# Swaps in an antibody against a Bifidobacterium repair endonuclease

A bulky tryptophan marks the site, on a helical stretch that also carries several acidic side chains. The target is the very short patch repair endonuclease of Bifidobacterium, and the binder is an antibody Fv. Structures and outcomes alike are computed, not measured.

Target sequence: MLYALQVAGSQNKTTAEKSSYMEPLLSRLRSRLFRDGFRFRKYDDRYPGPPDIALPKYRIMIFVDPCLWHDRSECKRKAFPPEMLRIWQDAHATQWEETLEDRQRLVDEGWTVLSYWECRFCDNRRREKRLKAFLSDVRRAARLSRQ

Starting heavy and light chains: VH: QVQLVQSGAEVKKPGSSVKVSCKASGGTFSNPTLSWVRQAPGQGLEWMGWINIKNGSTNYAQKFQGRVIITADESSNTAYMELNSLKSEDTAVYYCAKRVSEYVERRGRYGREYDMIWGQGTMVTVSS VL: DIVLTQTPLSLPVSLGDQASISCRSSQSVLDLLGNTELHWYLQKPGQSPKLLIYKVSNRASGVPDRFSGSGSGTDFTLKISRVEAEDLGVYFCSQTDSFGIITFGAGTKLELK

Predicted complex (target, then binder):
Amino acid sequence: MLYALQVAGSQNKTTAEKSSYMEPLLSRLRSRLFRDGFRFRKYDDRYPGPPDIALPKYRIMIFVDPCLWHDRSECKRKAFPPEMLRIWQDAHATQWEETLEDRQRLVDEGWTVLSYWECRFCDNRRREKRLKAFLSDVRRAARLSRQ
Amino acid sequence: QVQLVQSGAEVKKPGSSVKVSCKASGGTFSNPTLSWVRQAPGQGLEWMGWINIKNGSTNYAQKFQGRVIITADESSNTAYMELNSLKSEDTAVYYCAKRVSEYVERRGRYGREYDMIWGQGTMVTVSS
Amino acid sequence: DIVLTQTPLSLPVSLGDQASISCRSSQSVLDLLGNTELHWYLQKPGQSPKLLIYKVSNRASGVPDRFSGSGSGTDFTLKISRVEAEDLGVYFCSQTDSFGIITFGAGTKLELK
Repeated sequence: MLYALQVAGSQNKTTAEKSSYMEPLLSRLRSRLFRDGFRFRKYDDRYPGPPDIALPKYRIMIFVDPCLWHDRSECKRKAFPPEMLRIWQDAHATQWEETLEDRQRLVDEGWTVLSYWECRFCDNRRREKRLKAFLSDVRRAARLSRQ
Repeated sequence: QVQLVQSGAEVKKPGSSVKVSCKASGGTFSNPTLSWVRQAPGQGLEWMGWINIKNGSTNYAQKFQGRVIITADESSNTAYMELNSLKSEDTAVYYCAKRVSEYVERRGRYGREYDMIWGQGTMVTVSS
Repeated sequence: DIVLTQTPLSLPVSLGDQASISCRSSQSVLDLLGNTELHWYLQKPGQSPKLLIYKVSNRASGVPDRFSGSGSGTDFTLKISRVEAEDLGVYFCSQTDSFGIITFGAGTKLELK
């Protein structure tokens, strides 16, 4: 069927550069965090995951996940046929379960873990509103970490 | 520490069926997926299919579509592979295999180290 | 299905030699997220296969650093810097595509001259 799309064409150069598919969105989120006064580390392998964005000062770890991993009915993007998505998810269930375990390890060690689906940010009409909500979430978590 | 223990060797006649079991024990179950792979004497490895043990979903290699049935019993941690309409060409060792990982720290870096756990193999001989 | 072609099929060596095994795929081995699910196994006589290298270049648990993997696109290589007796056996490459279809190369027998 379909697709086609090795749109990213990425290569695994290092552990810290696991996938180029998500990098455009991650770069946008990181840029907005930086402009909002936050400093962070990318793919810091001193922590389980590693997190896509780590703010150790505030004990915040942020993950942004491709929509290949979640329920198609909840996905605003709906880029893939449902049968293909099911097959992909079952074939890669191991990798997803390991990701969830790593996040639970961060939670158990006292970190605040924020997780977002990529489709939250892909609607052009709502993207700025969703980026502002993302920054608000991080600011709220940072304030709570200081109490 | 996941271990995969398979059922014993079988001798079958052409046209019959075989059902091989694979019981998983020990370890952490982060990986719901289990594969079946066979190897004819002196030949290479041939993937037959996998099952997601948690939901029963399967995917079969085209060569075996229509002849293979992979099932699982989550309550007993056992997967099964049934191959029907056996031919002499189906004489092989049949393996179950499962991806595992361990979370480790090395020199202040955290990461997962991966491995594959294979069952001991089940010889199935198809002869008249 | 993606076909994996291994060369050579037989590789006679002396202990201490460097060995190099090639795996070529019929099409790019990239999944939907851009990961390359290409792996290497060693099977010794009478044993189940053992994972050596996963995702092109990562050594599995307990694999000595004399084993290394490299490659991209359709061309992949396993290298052994100094062959030891325990390294003798048959080496297989494998891949998993985005639909979960798994294929293996035909194998390369590493054997003493």

Numbering runs sequentially along each chain. Initially, heavy CDR-H2 meets target Asp90, CDR-H3 meets target Glu98, Glu101 and Asp102, and light CDR-L1 touches target Trp88. Each round modifies the parent, the best design so far.

## Round 1

With heavy p.Ser101Tyr, p.Tyr110Ala and p.Arg112Glu, the binder's predicted hold is far weaker. In the parent, these CDR-H3 residues respectively hydrogen-bond to target Glu98, lie against target Arg46 and Tyr47, and form salt bridges with target Glu101 and Asp102. The variant has no reliable placement. Charge repulsion is plausible, but no swap is isolated.

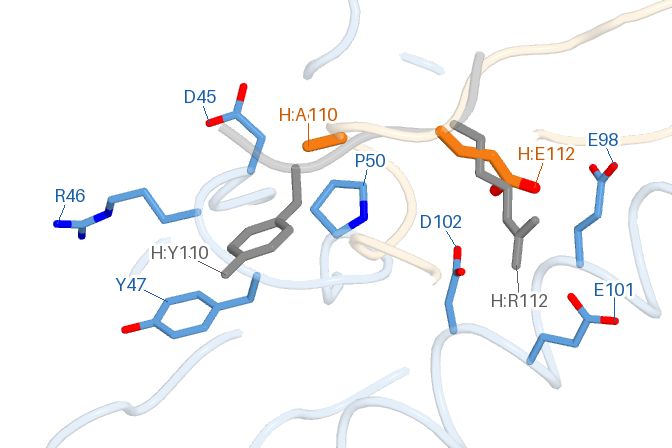
Heavy p.Tyr110Ala and p.Arg112Glu, laid onto the parent's pose near target Tyr47, Glu101 and Asp102, with old side chains gray, new ones orange and target residues blue. Each close-up shows one of several predicted models, with close polar atoms joined by dashes; a bond that most other predictions lack is treated as absent in the text.

## Round 2

Heavy p.Ser30Asn is predicted to leave the binder about as able to bind. In CDR-H1, serine grazes target Thr94, Glu97 and Glu101, and asparagine only Glu97, so little seems at stake.

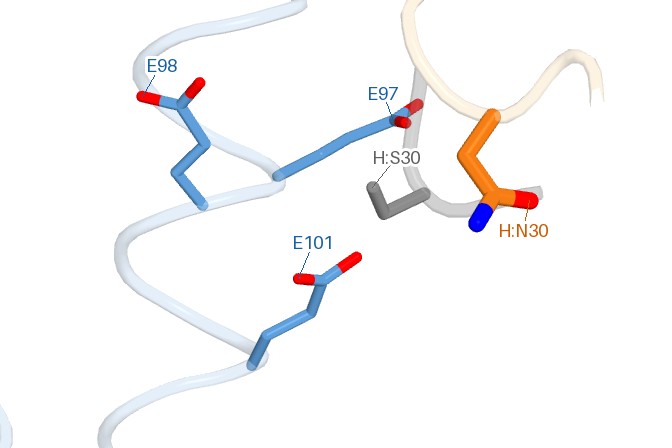
Heavy p.Ser30Asn with target Glu97, Glu98 and Glu101.

## Round 3

Carrying heavy p.Arg99Gln, the binder is expected to attach about as firmly. This CDR-H3 arginine rests against target Thr94 and Gln95 and pairs with Glu98. Glutamine merely brushes Thr94, and the pose shifts. The salt bridge appears dispensable.

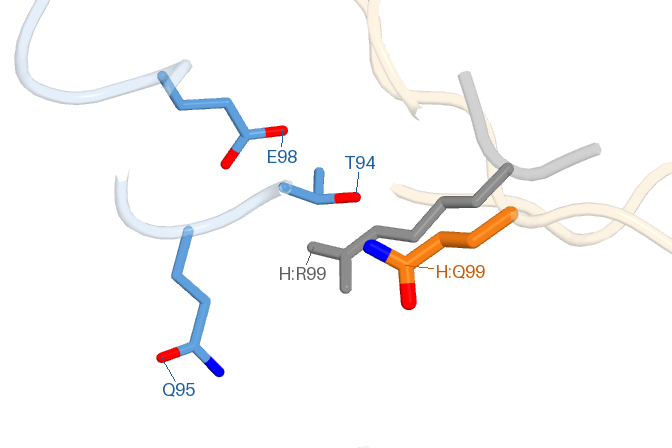
Heavy p.Arg99Gln with target Thr94, Gln95 and Glu98.

## Round 4

With heavy p.Trp50Leu, heavy p.Arg99Ala and light p.Glu37Leu, the modelled hold is weaker, so the parent stays. Heavy Leu50 still meets target Asp90 and Ala91, heavy Ala99 loses the arginine's contacts, and light position 37 trades a faint touch on target Gln95 for one on His92. The binder moves. Losing tryptophan's broad surface may matter, though the cause is unresolved.

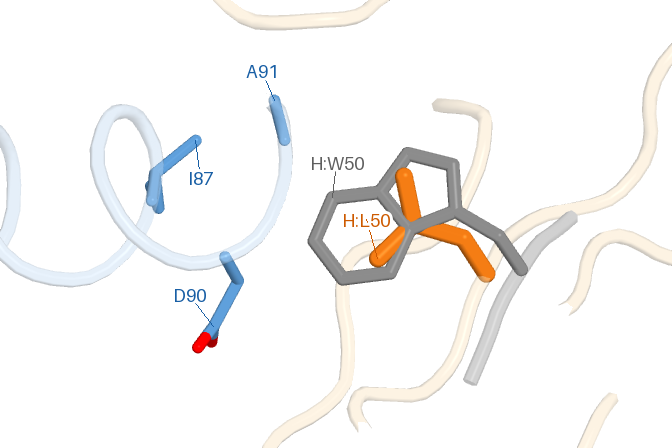
Heavy p.Trp50Leu with target Ile87, Asp90 and Ala91.

## Round 5

Heavy p.Arg99Lys should leave predicted binding much the same. Lysine keeps the positive charge but makes no lasting contact, again suggesting that the bridge to target Glu98 adds little.

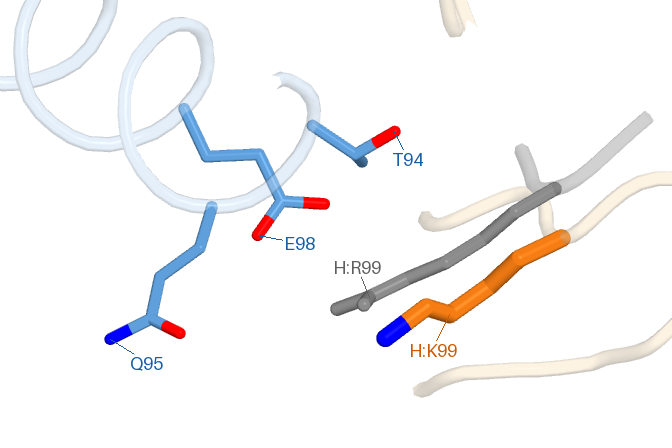
Heavy p.Arg99Lys with target Thr94, Gln95 and Glu98.

## Round 6

Carrying heavy p.Asn52Lys, p.Ser57Thr and p.Tyr103Arg, the binder is predicted to attach less firmly and is set aside. Both CDR-H2 swaps forfeit hydrogen bonds to target Asp90. Heavy Arg103 gains salt bridges to target Glu101 and Asp102, but puts positive charge beside target Arg105, where tyrosine simply nestled. As the pose changes, heavy Lys54 loses target Glu97. The new bridges apparently cannot compensate.

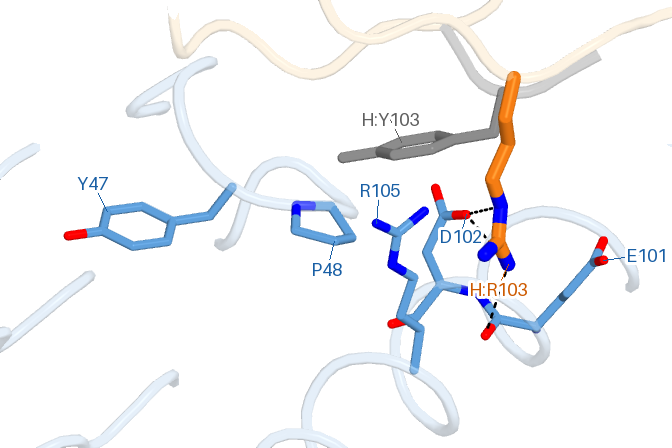
Heavy p.Tyr103Arg with target Pro48, Glu101, Asp102 and Arg105.

## Round 7

With heavy p.Pro32Ile, p.Ser57Lys and p.Tyr114Val, the computed hold is essentially unchanged. Proline's fit against target Ala93, Thr94 and Glu97 dwindles to a graze of Thr94. Heavy Lys57 touches target Asp90 without serine's hydrogen bond, and heavy Val114 lets go of target Glu98. The contacts do not explain why these losses are tolerated.

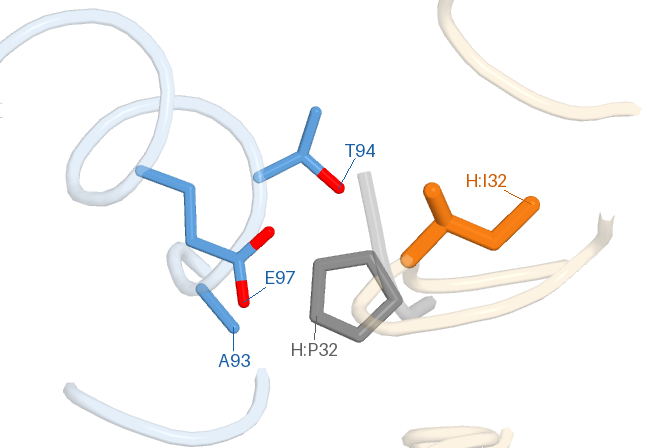
Heavy p.Pro32Ile with target Ala93, Thr94 and Glu97.

## Round 8

Heavy p.Thr28Arg is expected to leave the binder roughly as able to bind. Neither side chain at this CDR-H1 position engages the target steadily, so the added charge finds no partner.

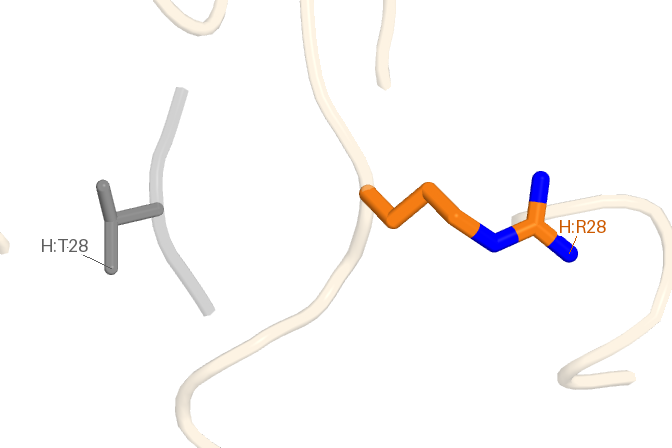
Heavy p.Thr28Arg, with the old binder laid onto the new pose and no target residue near enough to draw.

## Round 9

Carrying heavy p.Tyr114Ile, the binder is predicted to attach with similar firmness. Isoleucine loses tyrosine's hydrogen bond and packing with target Glu98. As with valine, the loss seems affordable.

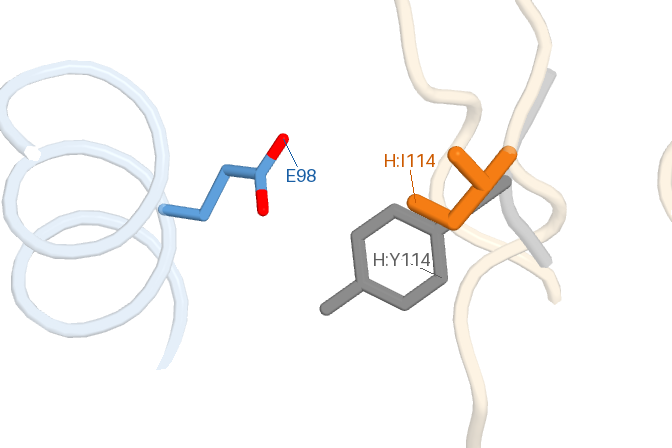
Heavy p.Tyr114Ile with target Glu98.

## Round 10

With heavy p.Ser57Ile, heavy p.Ser101Ala and light p.Leu33Ile, the predicted hold is far weaker, and the parent stands. Removing the serine hydroxyls costs hydrogen bonds to target Asp90 and Glu98. Light Ile33 retains target Trp88 but loses Tyr21 and Trp69. Since heavy position 57 gave up its bond harmlessly in round 7, the other swaps are likelier suspects.

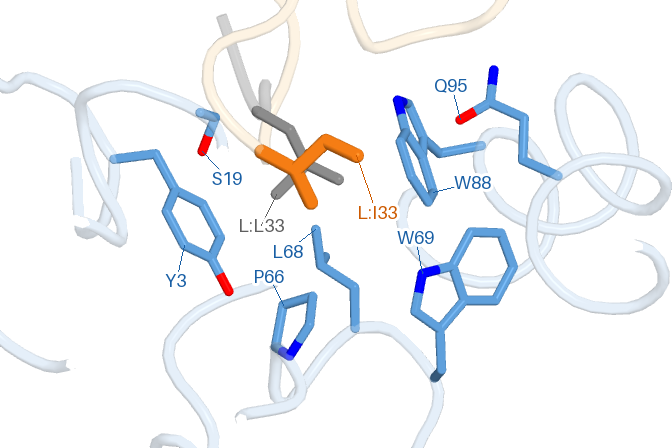
Light p.Leu33Ile with target Ser19, Leu68, Trp69 and Trp88.

## Round 11

Light p.Leu30Ile should leave modelled binding about where it was. This CDR-L1 leucine only skims target Gly9, and isoleucine has no persistent contact, consistent with a peripheral position.

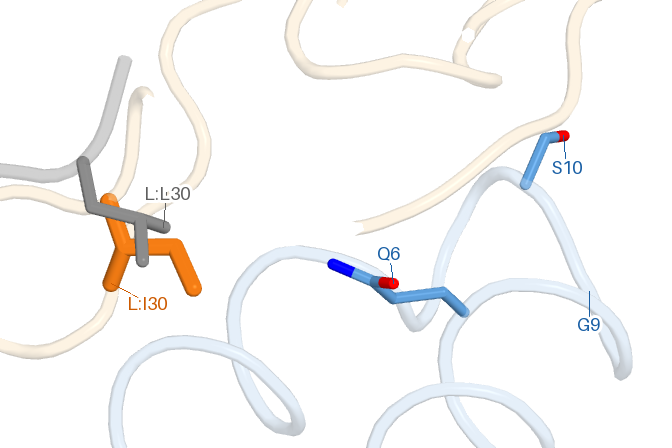
Light p.Leu30Ile with target Gln6, Gly9 and Ser10.

## Round 12

Carrying heavy p.Asn52Asp, the binder is expected to attach less firmly, so asparagine stays. Its amide donates a hydrogen bond to target Asp90, whereas aspartate, similar in shape but negative, only grazes target Ala93. Lysine also lost this bond, suggesting that the position needs a short donor.

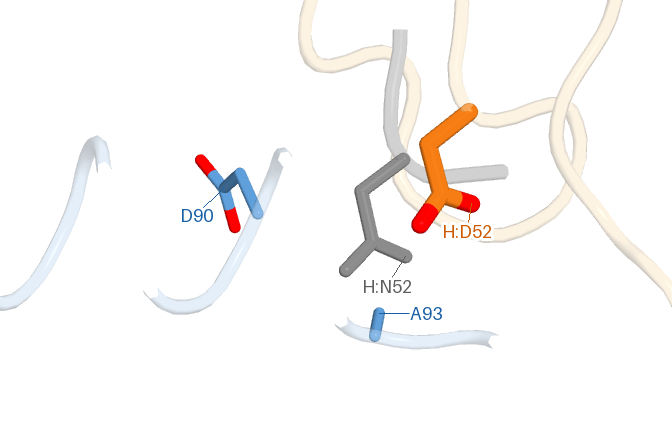
Heavy p.Asn52Asp with target Asp90 and Ala93.

## Round 13

With light p.Ser98Asp, the binder's predicted hold is stronger, and this variant becomes the parent. In CDR-L3, serine hardly reaches target Trp88 and His92. Aspartate presses against Trp88 and hydrogen-bonds to it, with backbone-mediated bonds to both residues. A carboxylate plausibly suits the indole NH.

The pose adjusts: heavy Trp50 gains target Ile87, and light Leu32 and Phe99 gain target Phe80. These additions seem to outweigh lost contacts, including heavy Thr33's bond to the target Asp90 backbone.

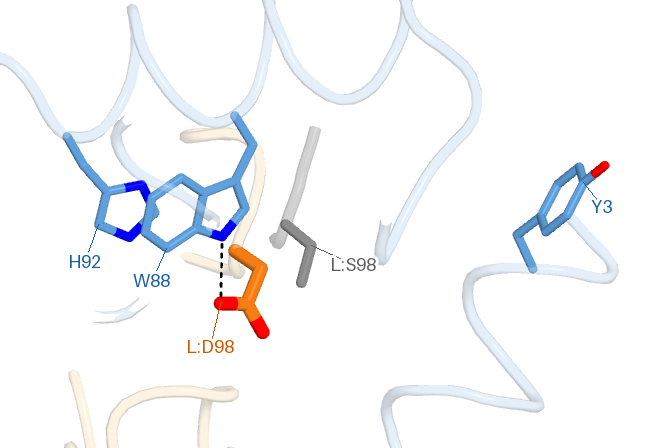
Light p.Ser98Asp with target Tyr3, Trp88 and His92.

## Round 14

Heavy p.Arg112Glu with light p.Phe99Leu and p.Gly100Leu is predicted to leave the binder far less able to bind, and the parent is retained. Heavy Glu112 abandons the salt bridges to target Glu101 and Asp102. Light Leu99 keeps target Phe80 and Trp88 but loses Met84 and Ile87, while light Leu100 adds bulk against target Ala91 and His92. The pose shifts. The charge reversal echoes round 1, again without being isolated.

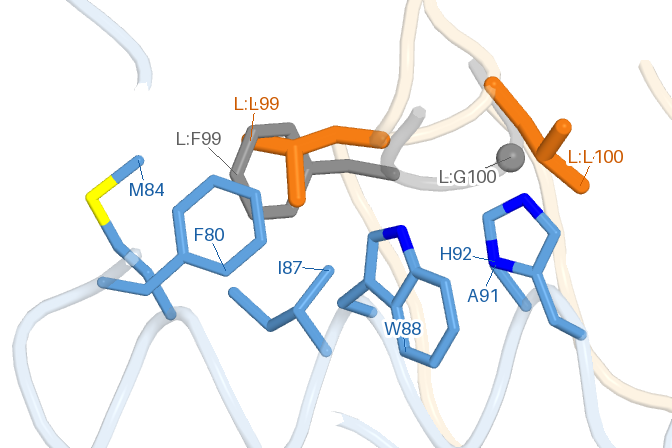
Light p.Phe99Leu and p.Gly100Leu with target Phe80, Met84, Ile87, Trp88, Ala91 and His92.

## Round 15

Carrying heavy p.Ser30Tyr, light p.Phe99Arg and light p.Gly100Pro, the binder is expected to attach far less firmly and is dropped. Heavy Tyr30 reaches target Glu101 and light Pro100 meets target Ala91, but light Arg99 keeps only a trace of contact with target Ile87. The binder moves, and heavy Asn52 loses its bond to target Asp90. Arginine probably suits this hydrophobic patch poorly, though replacing glycine could also distort the loop.

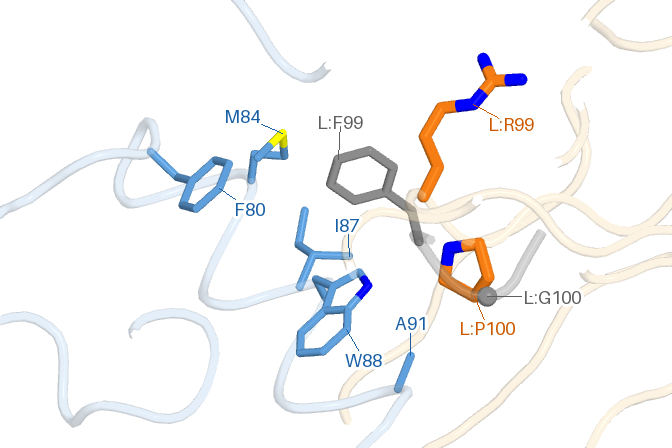
Light p.Phe99Arg and p.Gly100Pro with target Phe80, Met84, Ile87, Trp88 and Ala91.

## Round 16

With heavy p.Thr33Leu, p.Ser57Asn and p.Tyr103Leu, the modelled hold is stronger, and all three carry forward. Heavy Leu33 settles against target Ala91, which threonine only brushed. Heavy Asn57 preserves the hydrogen bond to target Asp90 but loses serine's bond to Arg86. Heavy Leu103 keeps target Pro48 and exchanges Arg105 for Asp102. Closer nonpolar packing may help, but no single swap can take credit.

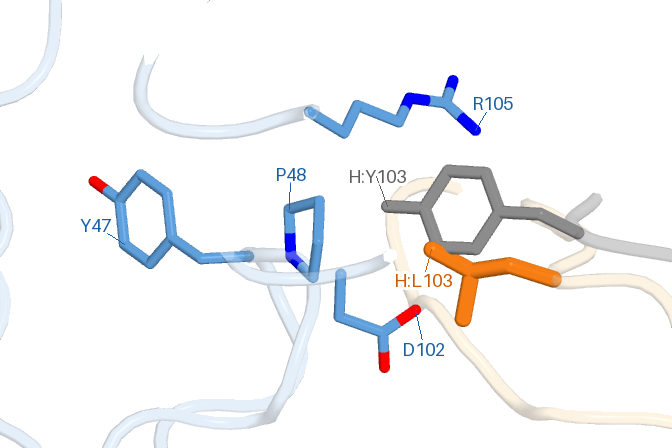
Heavy p.Tyr103Leu with target Tyr47, Pro48, Asp102 and Arg105.

## What this target wants

The best design combines light p.Ser98Asp with heavy p.Thr33Leu, p.Ser57Asn and p.Tyr103Leu. Its interface is confidently modelled, and its predicted binding is far better than the start's.

Final sequences: VH: QVQLVQSGAEVKKPGSSVKVSCKASGGTFSNPLLSWVRQAPGQGLEWMGWINIKNGNTNYAQKFQGRVIITADESSNTAYMELNSLKSEDTAVYYCAKRVSELVERRGRYGREYDMIWGQGTMVTVSS VL: DIVLTQTPLSLPVSLGDQASISCRSSQSVLDLLGNTELHWYLQKPGQSPKLLIYKVSNRASGVPDRFSGSGSGTDFTLKISRVEAEDLGVYFCSQTDDFGIITFGAGTKLELK

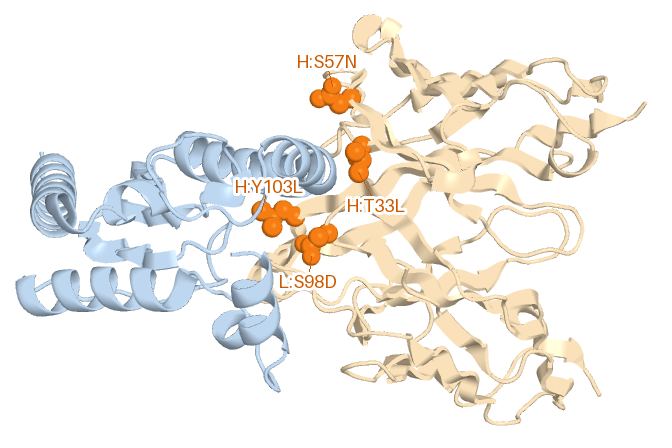
The final complex, with the target pale blue, the binder pale orange and side chains changed from the start as orange spheres.

The predictions favor aspartate at light 98 beside target Trp88, and a short hydrogen-bond donor at heavy 52 for target Asp90. Single swaps support both.

On evidence from combined swaps, they also favor aromatic light Phe99 against target Phe80, Met84, Ile87 and Trp88, with glycine beside it, plus light Leu33 and heavy Trp50. The target's acidic residues appear to suit positive heavy Arg112 and small, polar heavy Ser101. Heavy Leu33, Asn57 and Leu103 are favored as a set.

Heavy 28, 30, 99 and 114 and light 30 tolerate the single swaps tried, so a salt bridge or hydrogen bond is not automatically important. The predictions argue against negative charge at heavy 52 or 112, and against stripping hydrophobic contact from around target Trp88.